The surface this binder covers is a mostly helical patch on a GTP pyrophosphokinase from Erysipelotrichales. Leucines, an isoleucine and a phenylalanine form its greasy middle, with glutamates along one edge and a loop bearing methionine and proline along another.

The target sequence, possibly one domain of the protein: MLELALEIAINAHKGQYDDCGMPYIFHPLHVACNVKTIKEKTVALLHDVIEDTEITLNDIKNYGFSNDIIEALDAITRSEDEDYSKYIETVSKNKIATKVKLADLDHNSDISRIKGPDKEDFKRLEKYKKAKEYLGSF

The starting design, a 70-residue minibinder: SEERRQAVIERARREARKLIAEGKVDASFEDQLVKKMLQLLDFQEAAGVTPEKLEERQDGVLAFVFDAYQ

Backbone model:
Amino acid sequence: MLELALEIAINAHKGQYDDCGMPYIFHPLHVACNVKTIKEKTVALLHDVIEDTEITLNDIKNYGFSNDIIEALDAITRSEDEDYSKYIETVSKNKIATKVKLADLDHNSDISRIKGPDKEDFKRLEKYKKAKEYLGSF
Amino acid sequence: SEERRQAVIERARREARKLIAEGKVDASFEDQLVKKMLQLLDFQEAAGVTPEKLEERQDGVLAFVFDAYQ
């Protein structure tokens, strides 16, 4: 199932790139490398697929992933217009999603990945810092 | 394997150097691409991916790099 998650994520993120021009797949891969369990790595690889691509949670379910992976993906995928604090609270109620989100926030908080950071970048970094503190308190 | 790691390094450097020579990326892109392609390799080996599929994915993801600069 881990190999299948990698294949899905690579194909789903095709044509997407980070601010440095690298294929976007390297973000979920990095997150997966910074969590421990096979289930955490699986969720890490897929964690942006629903939010950033045409692939749905139901499509992921139809690949045959276990219910605990589906639940973690549902928790970590932010709904459109969802309050960020409410979203982070939802994540906190799922152990796998919490581990993956902490690693995700660490990667997204790495200012060396941002070319010429501006005021909005620093606002986003502060939001991420607060979310990391909240999730890490459990 | 160490042999496969060296092949990945050489391939990533060669392809990055083409983009650098064309002026499409700066010189720092070479080491960054090597690092990311090795991360993909190590992840696949740890996941038990077969050598054939592993090479196919390495090649496929490397090709995405060039698609960005069409």

The binder met the target mainly through its second and third helices and the loop between them. A script chose the changes, and each trial was built on the running best and compared with it. Nothing was measured at the bench: all structures and outcomes are computational predictions.

Trial 1 made F43I in the second helix, and it outperformed the starting design in silico. Phenylalanine had rested against the target's Leu2, Leu6, Leu29, Ala32 and Leu45. Isoleucine gave up Leu2 and Leu45 but reached Cys33, while the binder's Gln39 gained a hydrogen bond to the target's His30. A compact, branched side chain may let the helix settle more comfortably here. F43I was carried forward.

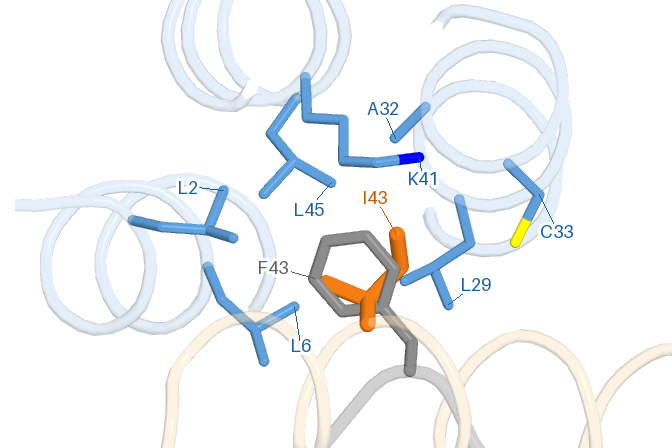
F43I, with the old side chain in gray, the new one in orange, and target residues including Leu6, Leu29, Ala32 and Cys33 in blue. Throughout, dashed lines are the polar contacts of just the one model drawn; a bond that most other predictions lack is treated as absent in the text.

Trial 2, R57Y in the third helix, was predicted to be harmful. Arginine had formed a salt bridge with the target's Glu3 and lain against Leu6 and Ile10. Tyrosine hydrogen-bonded to Glu3 and touched Glu7 and Ile10, but left Leu6. A rigid, neutral ring may suit this acidic edge less well than a flexible, positive side chain.

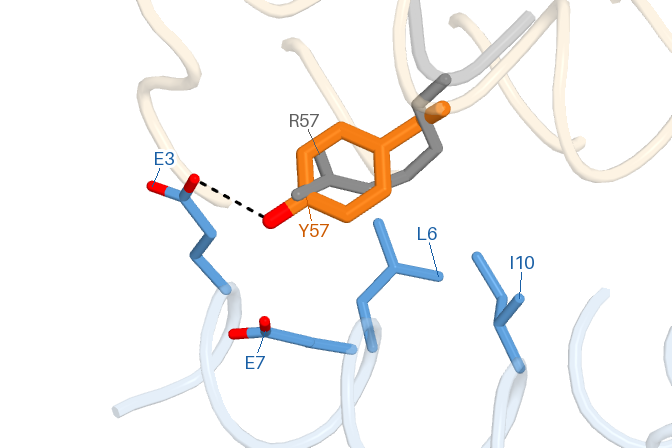
R57Y beside the target's Glu3, Leu6, Glu7 and Ile10.

In trial 3, Q32W underperformed badly in silico. The glutamine, in the second helix, had made no lasting contact with the target. With tryptophan there, the binder could not be placed reliably, so the contacts offer no explanation.

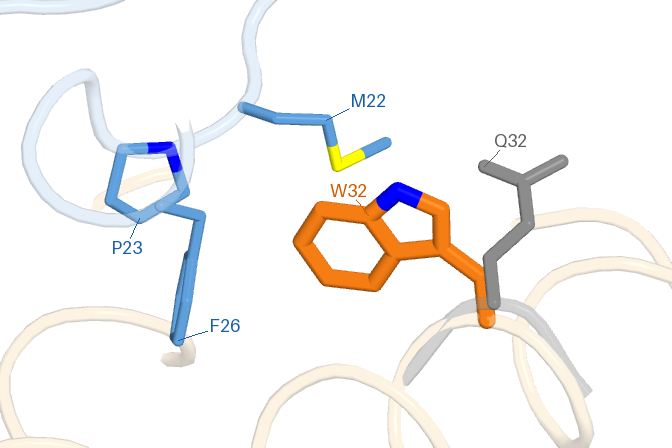
Q32W with the target's Met22, Pro23 and Phe26.

Trial 4 introduced A47W, which was predicted to be very harmful. Alanine, late in the second helix, had nestled against the target's Leu2 and Glu3. The variant gave no trustworthy model of the complex, possibly because a spot that fits a methyl group lacks room for an indole ring.

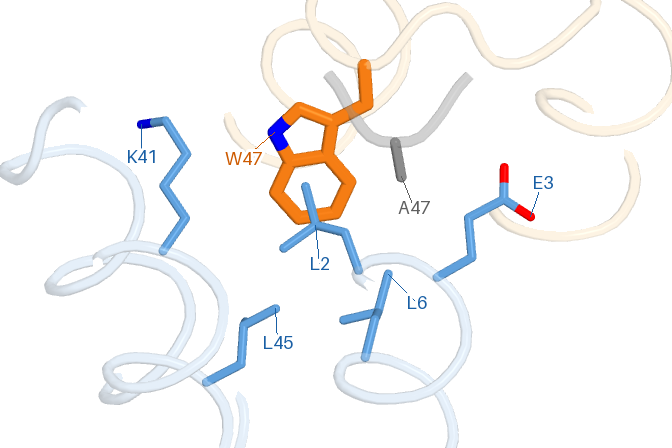
A47W with target residues including Leu2, Glu3 and Leu6.

V65E, in trial 5, underperformed the running best by a wide margin in silico. Valine, in the third helix, had touched the target's Pro23 and Phe26, and glutamate kept only Pro23. The likely cost was putting a charge, which prefers water, against a nonpolar surface.

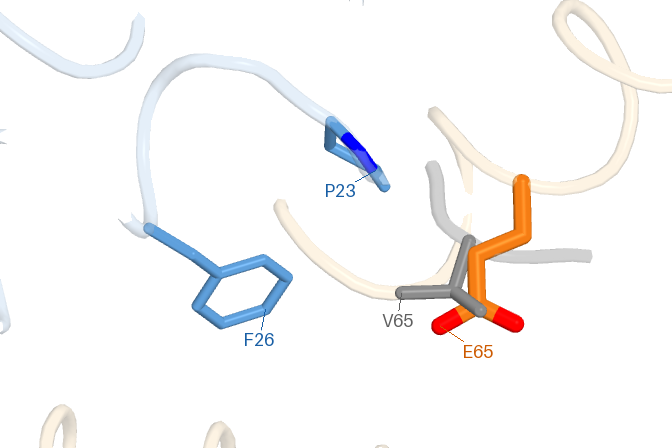
V65E next to the target's Pro23 and Phe26.

Trial 6 combined I43V/V49N, and the pair was predicted to be harmful. The shorter Val43 lost the target's Ala32 and Cys33 while picking up Leu45. In the binder's loop, Asn49 replaced valine's packing against the target's Glu3 with a hydrogen bond. Valine may underfill the hydrophobic site at position 43, but either change could be responsible.

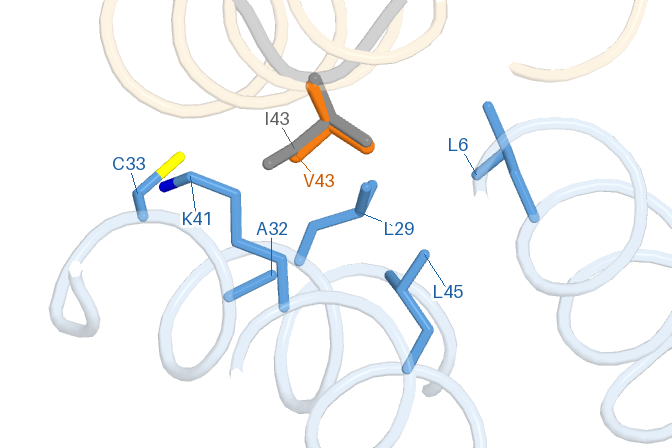
I43V among target residues including Leu6, Leu29, Ala32 and Leu45.

Trial 7, Q44V/A47Y, underperformed severely in silico. In the second helix, Gln44 had leaned on the target's Leu6, and Ala47 on its Leu2 and Glu3. Afterwards the binder's placement was uncertain. Crowding at position 47 would agree with the A47W result, although tyrosine was not tested alone.

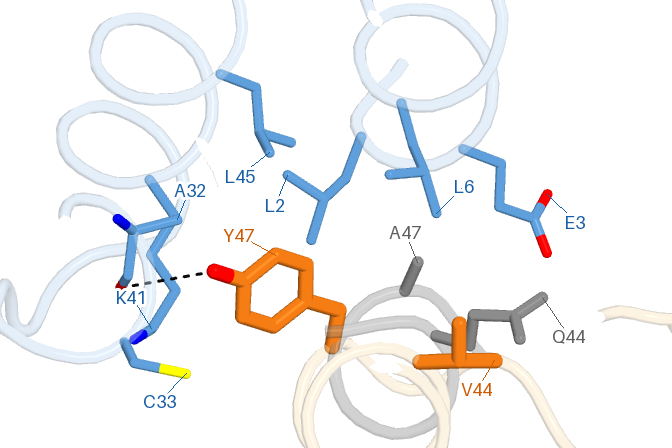
Q44V/A47Y with target residues including Leu2, Glu3 and Leu6.

For trial 8, Q39H/I43L was predicted to be very harmful. The binder's His39 stayed against the target's His30 and Cys33 but lacked glutamine's hydrogen bond to His30. Its Leu43 lost the target's Leu6 and reached Lys41 instead. Leucine and isoleucine differ only in branching, so shape may have mattered, as may the missing hydrogen bond.

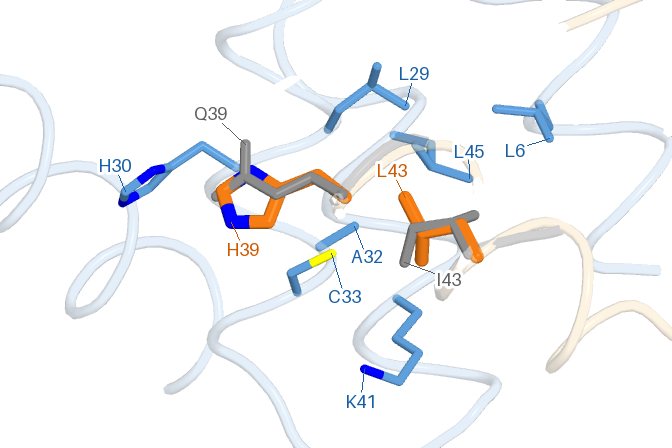
Q39H/I43L with target residues including Leu6, His30, Cys33 and Lys41.

Trial 9 made K36V in the second helix and fell far short of the running best in silico. Lysine had stretched across the target's Met22 and Phe26, whereas valine reached only Phe26. Neighboring contacts went too, including that of the binder's Leu40 with the target's Leu29. Lysine's long carbon chain probably served as a packing surface that valine could not match.

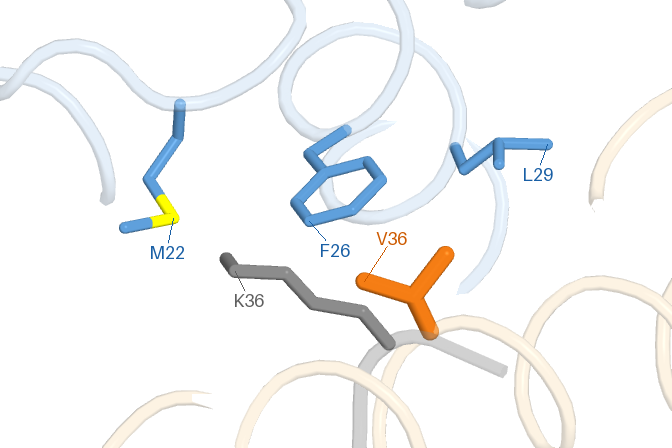
K36V near the target's Met22, Phe26 and Leu29.

The change in trial 10, R57I, was predicted to be harmful. Isoleucine only grazed the target's Ile10, giving up arginine's salt bridge to Glu3 and its contact with Leu6. Together with R57Y, this suggests a preference for arginine's combination of reach, flexibility and charge.

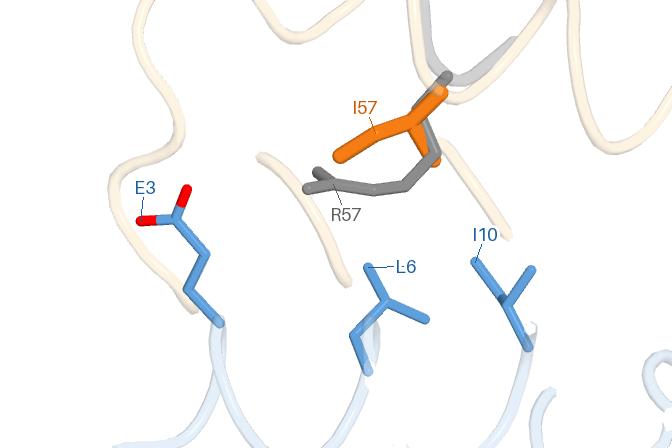
R57I beside the target's Glu3, Leu6 and Ile10.

With L40I, trial 11 underperformed heavily in silico. Leucine, in the second helix, had sat against the target's Leu6 and Leu29, and no dependable arrangement emerged for the variant. Moving the branch closer to the backbone may have spoiled a close fit, though there were no reliable new contacts to confirm it.

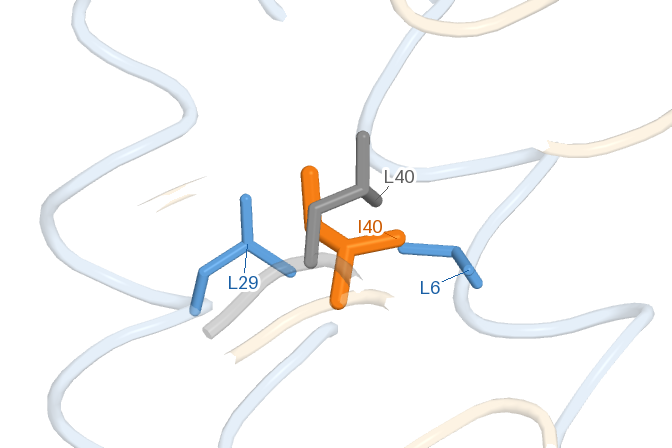
L40I with the target's Leu6 and Leu29.

Trial 12 paired Q44F/V49I and was predicted to be very harmful. The binder's Gln44 and Val49 had touched the target's Leu6 and Glu3, respectively. With both enlarged, it was unclear how the proteins would meet. Added bulk is a plausible cause, but it cannot be pinned on either position.

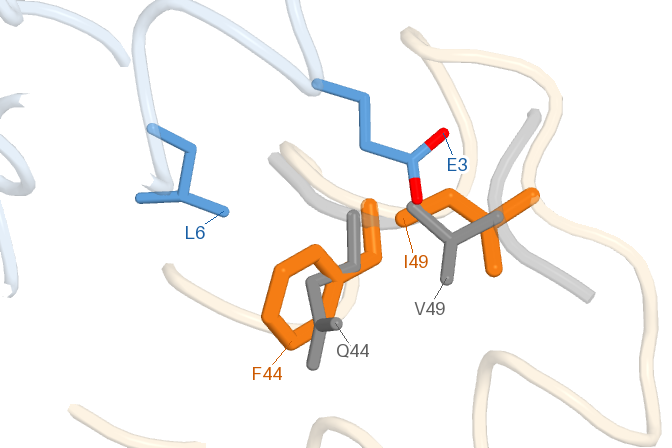
Q44F/V49I with the target's Glu3 and Leu6.

In trial 13, Q39E/F64M outperformed the running best in silico. The binder's Glu39 kept glutamine's hydrogen bond to the target's His30 and its packing against His30 and Cys33. In the third helix, Met64 rested on the target's Pro23, where phenylalanine had touched Ile10 and Lys14. A carboxylate may be a better partner for histidine, or flexible methionine may fit better beside the target's loop. Their contributions were not separated, and both were carried forward.

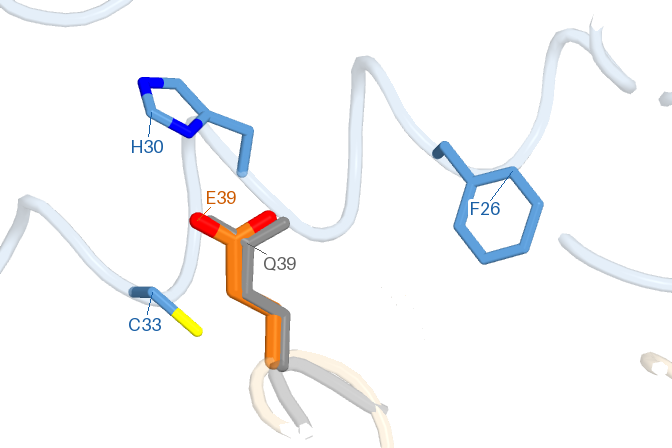
Q39E near the target's Phe26, His30 and Cys33.

Trial 14, Q6R in the first helix, was predicted to be harmless, with no gain, and was not kept. Neither side chain made steady contact with the target. The binder's Arg57 lost its salt bridge to the target's Glu3 and its contact with Leu6 at no evident cost, so those interactions alone probably do not explain the preference for arginine there.

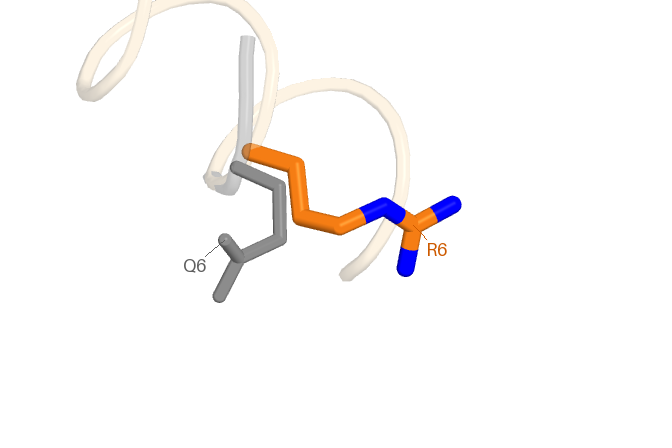
Q6R, with no target residue close enough to be drawn.

Q32W/K53R, in trial 15, underperformed in silico. The binder's Arg53 turned lysine's glancing contact with the target's Glu3 into a salt bridge, and its Trp32 reached the target's Met22 and Phe26. Meanwhile the binder's Lys36, Met37 and Val65 lost contact with the target's Met22, Phe26 and Pro23, respectively. Tryptophan, already unfavorable alone in trial 3, may have displaced useful packing.

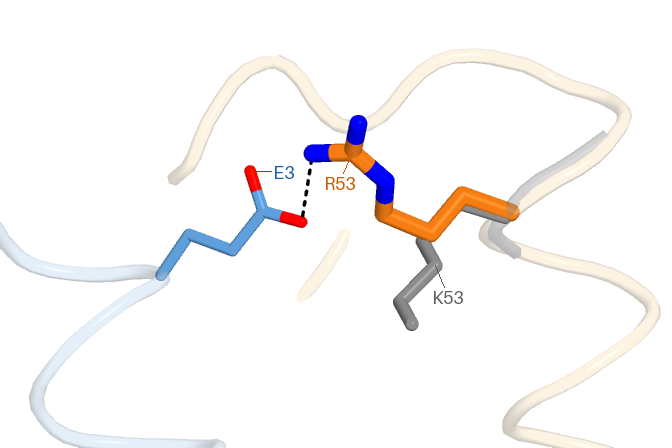
K53R next to the target's Glu3.

Trial 16 made D42E/K53R and came out about level with the running best in silico. In the second helix, Glu42 lay against the target's Cys33, which aspartate had only brushed. The binder's Arg53 again paired with the target's Glu3, while its Arg57 lost that bridge, so one arginine may simply have stood in for the other. Neither change was kept.

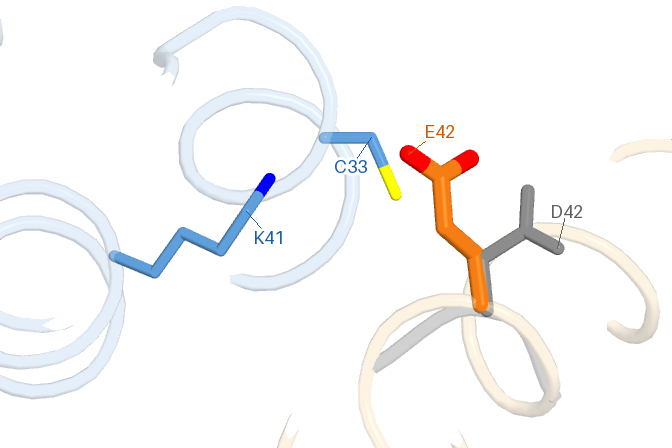
D42E beside the target's Cys33 and Lys41.

In trial 17, K36Q/Y69L was predicted to be harmful. The binder's Gln36 held the target's Phe26 but lost Met22, as valine had. Tyr69, in the third helix, had covered the target's Gly21 and Met22 and hydrogen-bonded to the backbone of Cys20 and Met22, whereas leucine made no lasting contact. Both changes reduced coverage of the same target loop, and either could explain the result.

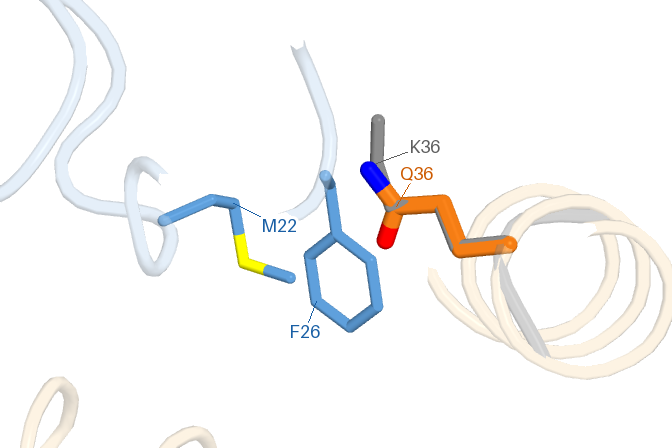
K36Q with the target's Met22 and Phe26.

Trial 18, D42E/Y69F, was predicted to be harmless but no improvement, leaving the running best unchanged. The binder's Glu42 again met the target's Cys33. Its Phe69 lost tyrosine's hydrogen bonds yet still covered the target's Gly21 and Met22, suggesting that the ring matters more than the hydroxyl.

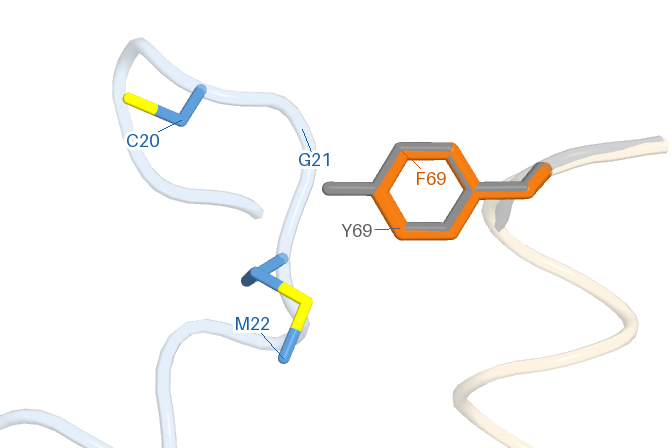
Y69F near the target's Cys20, Gly21 and Met22.

The overall best design came from trial 13 and carried Q39E/F43I/F64M. It far outperformed the starting design in silico, and its interface was predicted with confidence.

Its sequence: SEERRQAVIERARREARKLIAEGKVDASFEDQLVKKMLELLDIQEAAGVTPEKLEERQDGVLAMVFDAYQ

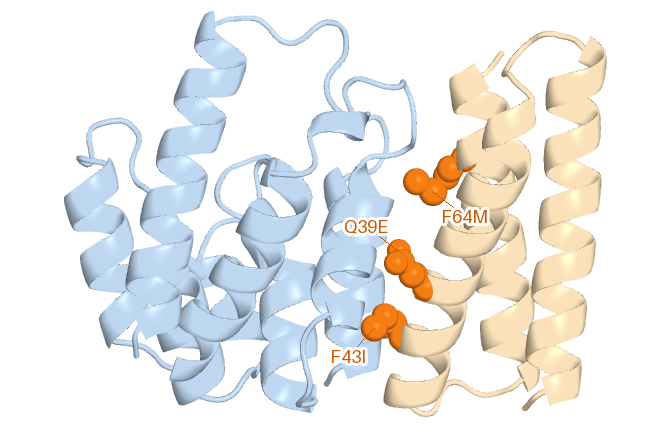
The whole final complex, with the target in pale blue, the binder in pale orange and the side chains that differ from the start as orange spheres.

Against this target, the predictions favor closely fitted, medium-sized hydrophobic side chains in the middle of the interface: binder Leu40 and Ile43 over the target's Leu6 and Leu29, and binder Val65 over its Pro23 and Phe26. Binder position 47 is best kept small. Along the target's loop, they favor lysine's long chain at binder position 36 and probably an aromatic ring at 69. At the polar edges, they favor binder Arg57 near the target's Glu3, and a hydrogen-bonding partner for the target's His30 at position 39, where glutamate was predicted to help in combination with methionine at 64.

The predictions argue against bulky rings at binder positions 32 and 47, a negative charge at 65, a shorter side chain at 36, and even the modest swap of leucine for isoleucine at 40. Extra salt bridges and larger side chains did not reliably pay off, so the fit of each side chain appears to matter more than how much of the target it touches.